# Shaping a nanobody against a bacterial carrier domain

The target is a bacterial carrier domain-containing protein, possibly just one domain of a longer chain. The site is a largely helical surface with adjoining loops, mixing hydrophobic and charged side chains.

Target sequence: MKEKIVAIIREMAAEYGWSVVSDFSDDTVLLESGLDSLGFAILVARLEEELQYDPFSMMDEPVYPRTLGEFVAVYERYAS

Starting nanobody: QVQLVESGGGSVQPGESLRLSCQASGRLGPPVSMAWYRQAPGKQRELVARIEYLGGLTYGDSAWGRFTISRDNTRNTVYLQMTSLNVEDTAVYYCNGEYLVDKYRAESAEYWGRGTQVTVSS

Modelled complex:
């Protein structure tokens, strides 16, 4: 899961000319990684296209992941 | 096409509280941000509060310490909790939303509600 998410982030950065951190770990803070709110909205939309689900639309309580590890965990929780 | 509909406006006395709601409907991409603006007669429209996709918050000077923006699980409804209201808070409050419209071109669009009147008077 993490590897797929990071691959899509790097693909987006190359497409839009965004500067992102060179190394992604579970402790990477998302808002310090080089992505902004538009970037994260695009990331979620592309992940829905790739994975065929959107965990943010399925969750009972809103979760605002701060780190990459927390973001990945959201997707892993709803993976089938 | 996205529609934003505000509710919860009305008349209150100084020191009281109100909660505004804005519900988004239509064919929606992910919300990039949602915000409350207000406009008093003869004044420019001003930012009250904004909430970004990952929960980042921005408050205008007029709202500082008194108002709280939040949203529901679907991210299609945003709220403004207003406390310690005073006469200077009298305005039309507008919901604003920025929505993703093309994830491959990184394009978004901005939408506005019709507004809800808040009146603070003794």
């Amino acid at each position: 899961m993490k590897e797929k998410i990071v691959a899509i982030i790097r693909e987006m950065a190359a497409e839009y000319g965004w500067s992102v951190v060179s190394d992604f770990s579970d402790d990477t803070v998302l808002l310090e990684s080089g992505l902004d709110s538009l970037g994260f909205a695009i990331l979620v939309a592309r992940l829905e296209e790739e994975l065929q689900y959107d965990p943010f639309s399925m969750m009972d309580e809103p979760v605002y992941p701060r780190t990459l590890g927390e973001f990945v965990a959201v997707y892993e929780r709803y993976a089938s | 096409q996205v529609q934003l509909v505000e509710s919860g406006g009305g008349s209150v006395q100084p020191g009281e509280s109100l909660r505004l709601s804005c519900q988004a409907s239509g064919r929606l991409g992910p919300p990039v941000s949602m915000a409350w603006y207000r406009q008093a007669p003869g004044k420019q429209r001003e930012l009250v509060a904004r909430i970004e996709y990952l929960g980042g918050l921005t408050y205008g000077d007029s709202a500082w310490g008194r108002f709280t923006i939040s949203r529901d699980n679907t991210r299609n409804t945003v709220y403004l909790q207003m406390t310690s209201l005073n006469v200077e808070d009298t305005a039309v409050y507008y919901c604003n939303g920025e929505y993703l419209v093309d994830k491959y071109r990184a394009e978004s669009a901005e939408y506005w509600g019709r507004g809800t009147q808040v009146t603070v008077s003794s």

Residues are numbered sequentially along each chain, not by an antibody scheme. All structures and outcomes here are computed predictions, and no affinity has been measured. Each mutant is made from, and compared with, the incumbent, the best design so far.

## Across the CDR loops

Y104->W, in CDR3, makes no appreciable predicted difference, so tyrosine stays. Both rings pack against target R46, with a backbone hydrogen bond to target Y16. Tryptophan gives up the hydrogen bond to target E49 at no evident cost.

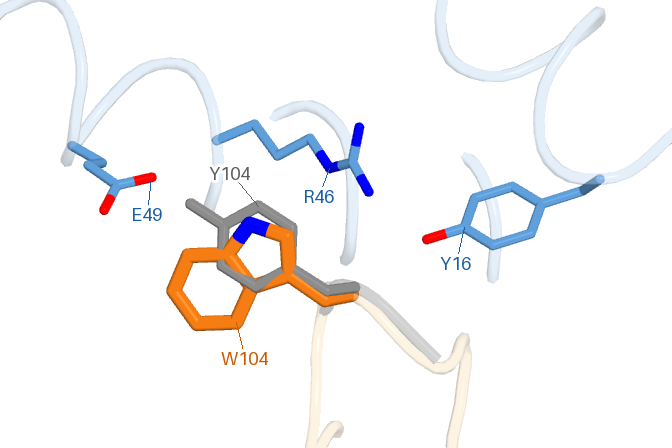
Y104->W beside target Y16, R46 and E49, with the old side chain gray, the new one orange and the target blue. Here and below, any dashes link polar atoms that lie close in one sampled model; the description keeps to bonds found in a majority of the models.

V32->Y, in CDR1, brings a predicted gain and becomes the incumbent. Valine rests on target S37 and L38, while the larger tyrosine also reaches target A41, as binder L100 now does. Fuller coverage of this helix may help.

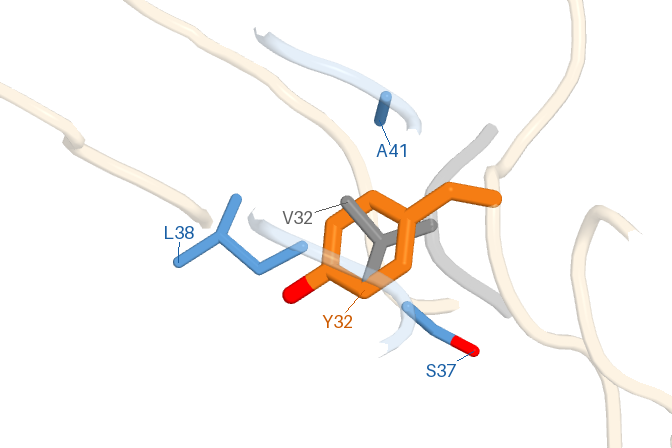
V32->Y with target S37, L38 and A41.

P30->I + Y53->K is another predicted gain, and both substitutions are kept. In CDR1, isoleucine meets target S57, where proline had no stable partner. In CDR2, lysine trades tyrosine's packing on target A41 and V44 for contact with target F56 and a salt bridge to target D54. Charge pairing is a plausible benefit, but neither substitution is tested alone.

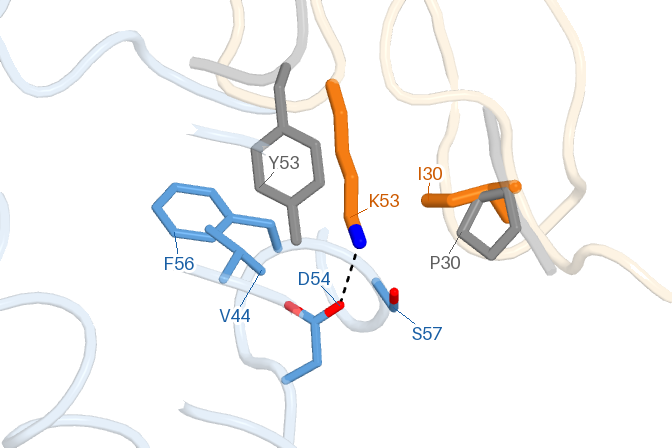
Y53->K + P30->I near target V44, D54, F56 and S57, with the old binder overlaid on the new pose.

## The central helix and the target loop

L100->I, in CDR3, gives a predicted loss. Isoleucine keeps leucine's contact with target I42 and adds target A41, but binder I30 and K53 lose packing, and binder L54 loses its backbone hydrogen bond to target Y64. Branching nearer the backbone may shift how the nanobody sits.

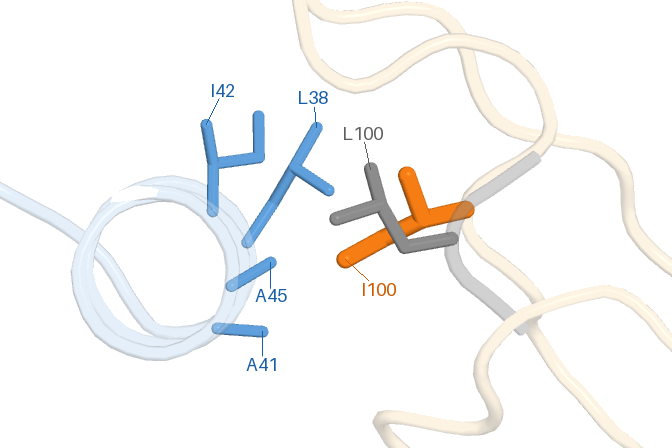
L100->I among target L38, A41, I42 and A45.

A predicted loss also follows G55->P in CDR2. Glycine only grazes target P62 and Y64, whereas proline settles on target L31, and the backbone bond from binder L54 to target Y64 disappears. The rigid ring may steer CDR2 into a poorer position.

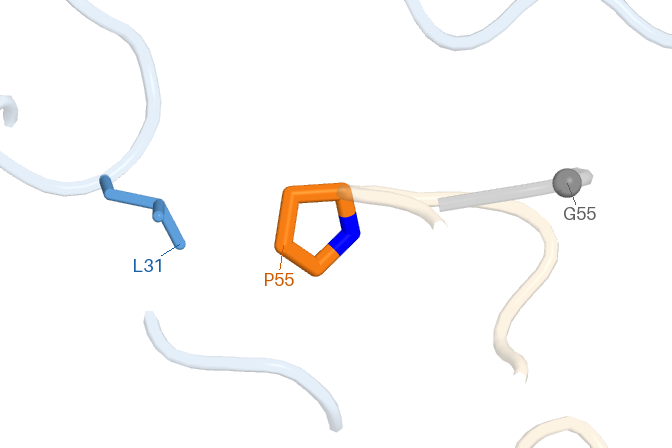
G55->P beside target L31, with the old binder overlaid on the new pose.

L100->M + R105->K, both in CDR3, produces a large predicted loss. Methionine spreads from target I42 onto L38 and A45, while position 105 just brushes target Y16 either way. Binder I30, L54 and R71 shed contacts, so broader local packing may come at a distant cost, though the blame cannot be divided.

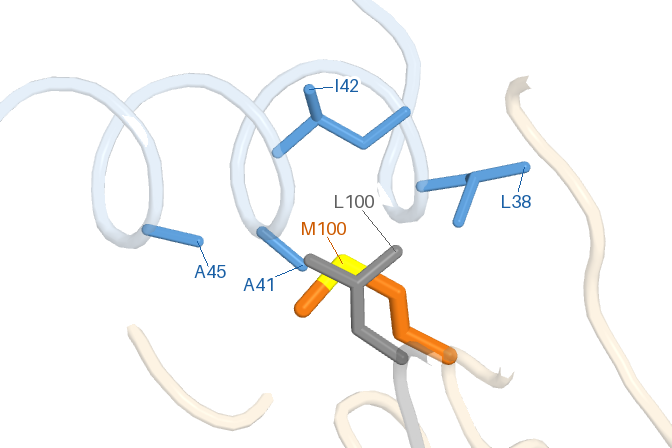
L100->M among target L38, A41, I42 and A45.

With G55->N, a predicted gain gives a new incumbent. Where glycine offered no side chain, asparagine lies against target P62, V63 and Y64 and hydrogen-bonds to the V63 backbone. A small amide seems well suited to this loop's available backbone. The binder's I30 contact and L54 backbone bond vanish here too, so their absence alone cannot explain the earlier losses.

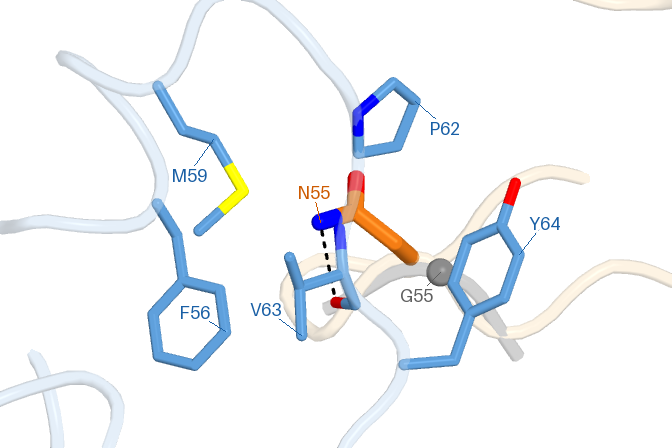
G55->N near target F56, M59, P62, V63 and Y64.

L57->I + V101->I, in CDR2 and CDR3 respectively, leads to a large predicted loss. Neither position holds the target steadily before or after, although I57 skims target Y64. Binder N55 loses its bond to target V63, and binder K53 its hydrogen bond to target S57, suggesting an indirect disturbance of CDR2.

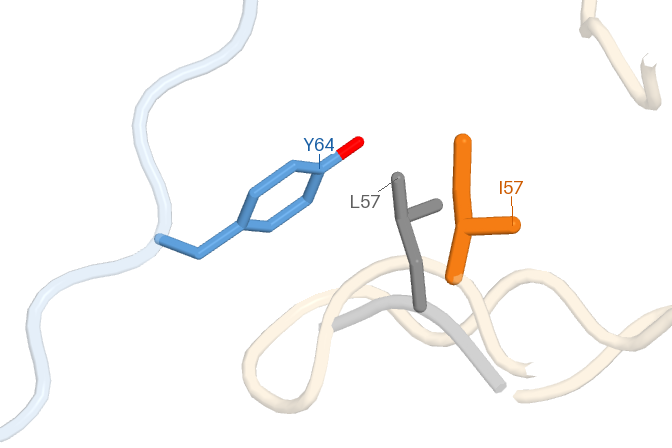
L57->I beside target Y64.

## Charged and polar contacts

K103->P, in CDR3, incurs a large predicted loss. Lysine lies along target A45, R46 and E49, forms a salt bridge with E49, and makes backbone hydrogen bonds to target Y16 and R46. Proline retains only the Y16 bond and A45 packing. It probably lacks the reach and charge this patch favors, and binder N55 also loses its bond to target V63.

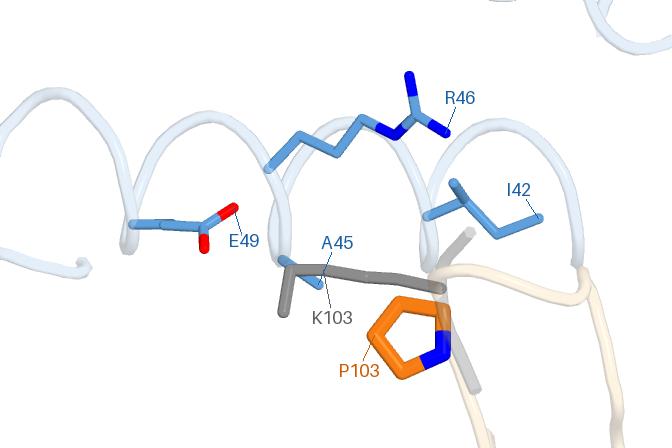
K103->P with target I42, A45, R46 and E49.

For K53->D in CDR2, the predicted loss is large. Lysine had packed on target V44, hydrogen-bonded to target S57 and paired with target D54. The mutant cannot be placed reliably, so its contacts are unknown, but repulsion between two aspartates is a reasonable inference.

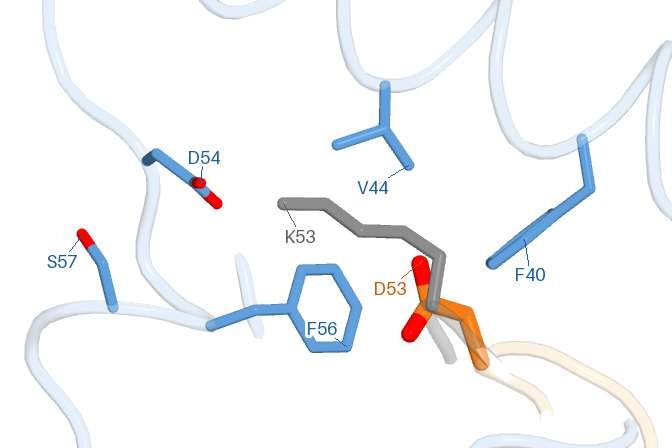
K53->D with target F40, V44, D54, F56 and S57.

L100->T + S108->D, both in CDR3, likewise suffers a large predicted loss. Leucine had covered target A41 and I42, with serine at the fringe of target L38. No trustworthy binding geometry emerges. A smaller polar residue and a new charge may both suit this hydrophobic stretch poorly.

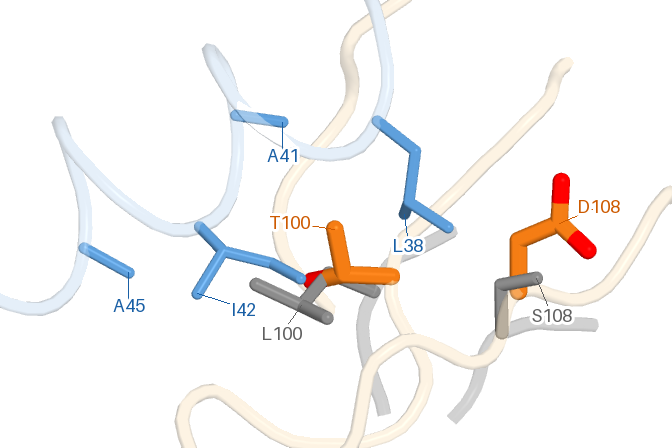
L100->T + S108->D near target L38, A41, I42 and A45.

N55->I + K103->Y ends in a large predicted loss. In CDR2, isoleucine leaves the target loop for target L31 and S37, having no amide to bond with V63. In CDR3, tyrosine packs along target I42, A45 and R46, but replaces the salt bridge to target E49 with a hydrogen bond. Either change could be responsible.

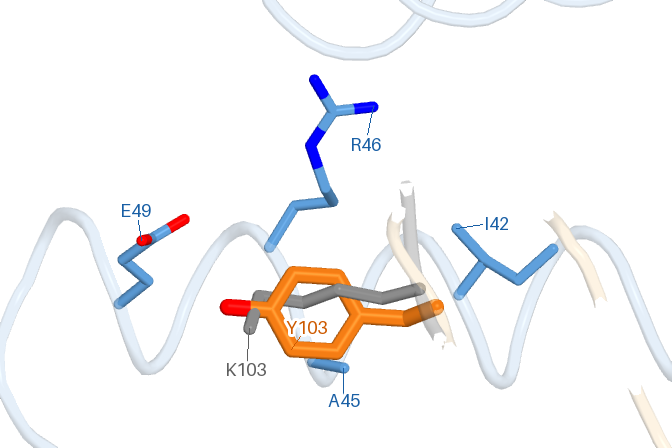
K103->Y with target I42, A45, R46 and E49.

Y104->F removes only a hydroxyl from CDR3, yet the predicted loss is large. Contacts with target Y16 and R46 survive, while the hydrogen bond to target E49 goes, along with binder K103's salt bridge. That double loss may matter, but tryptophan dropped the same hydrogen bond harmlessly in the starting design.

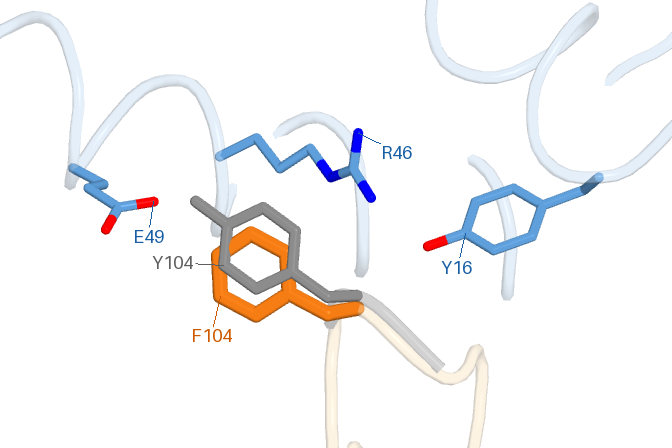
Y104->F with target Y16, R46 and E49.

## Hydrophobic packing around the site

Y32->V + V101->I yields a predicted gain, and both are carried forward. Back in CDR1, valine now covers the same target S37, L38 and A41 as tyrosine, so the ring appears unnecessary in this background. Position 101 in CDR3 still has no lasting contact, and binder L100 lets go of target A41. The contacts do not explain the improvement.

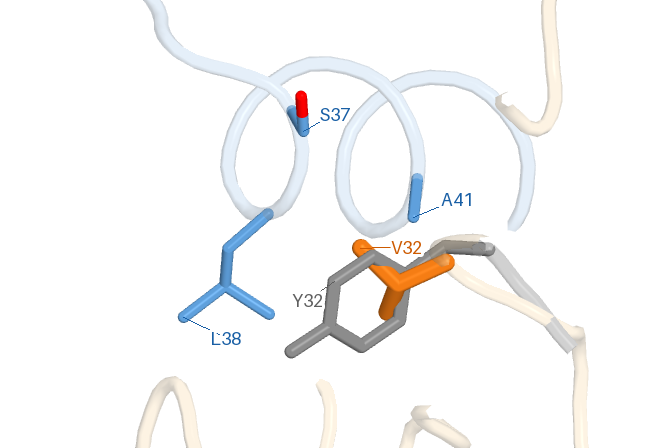
Y32->V with target S37, L38 and A41.

G56->L, in CDR2, earns a predicted gain and takes over as incumbent. Glycine scarcely reached target Y64, whereas leucine packs against both it and target L31. Binder K53 also picks up target A41. Covering this hydrophobic surface apparently outweighs losing the hydrogen bond from binder E52 to target S37.

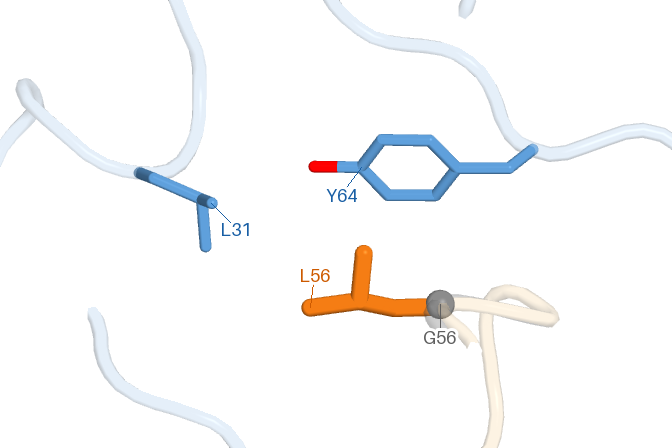
G56->L with target L31 and Y64.

P31->F + L54->Y registers a large predicted loss. Position 31 in CDR1 only grazes target A41 with either side chain. In CDR2, leucine nestles among target F40, F56, Y64 and F71, while tyrosine keeps F40 and F56 but exchanges the others for target L30. The bulkier, more polar ring may fit badly, though losing proline could also reshape CDR1.

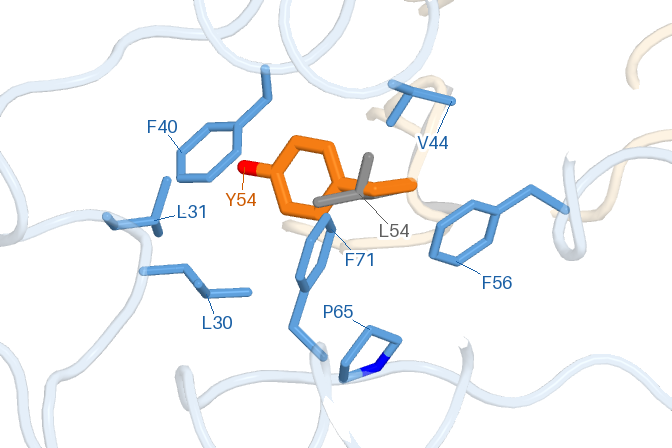
L54->Y among target L30, L31, F40, V44, F56, P65 and F71.

Y104->L leaves the prediction essentially unchanged, and the incumbent stands. This CDR3 position gives up its hydrogen bonds to target Y16 and E49 and its packing on R46, merely brushing target E15 and Y16. The contacts cannot say why leucine is tolerated when phenylalanine, in an earlier background, was not.

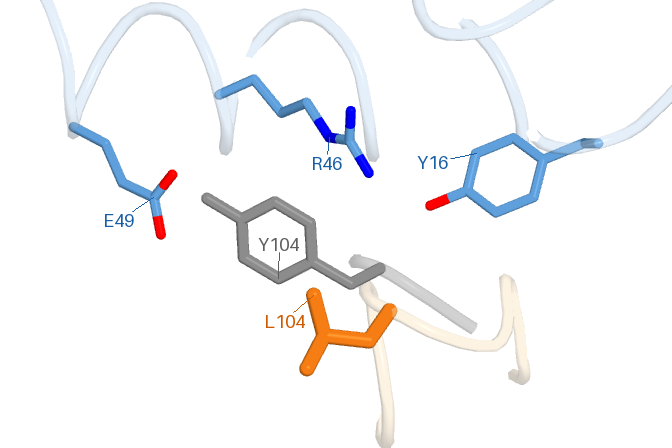
Y104->L with target Y16, R46 and E49.

## What this target wants

The best design carries P30->I + Y53->K + G55->N + G56->L + V101->I. It shows a large predicted gain over the start, with a confidently modelled interface.

Final nanobody: QVQLVESGGGSVQPGESLRLSCQASGRLGIPVSMAWYRQAPGKQRELVARIEKLNLLTYGDSAWGRFTISRDNTRNTVYLQMTSLNVEDTAVYYCNGEYLIDKYRAESAEYWGRGTQVTVSS

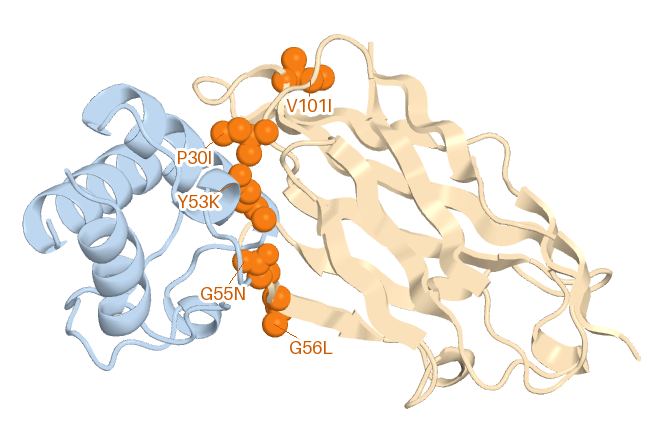
The final complex, with the target pale blue, the binder pale orange and side chains that differ from the start as orange spheres.

The predictions favor a CDR2 that matches several kinds of surface. Binder K53 supplies a positive charge beside target D54, and binder L54 fits among the target's aromatic rings. Binder N55 offers an amide to the target V63 backbone, while binder L56 covers target L31 and Y64.

Along the central helix, they favor hydrophobic side chains, with binder I30 on target A45, V32 on target L38 and A41, and L100 on target I42. Binder K103 provides a long, positive side chain near target E49. Tyrosine is a sound choice at binder 104, although neither its ring nor its hydroxyl is always required.

The clearest substitutions to avoid in the binder are aspartate at 53, proline at 55 or 103, isoleucine at 100 and phenylalanine at 104. Tyrosine at 54, isoleucine at 55 or 57, and methionine or threonine at 100 are suspect, but appear only in paired substitutions. Extra local contacts are no guarantee of a predicted gain, so check how the other loops respond.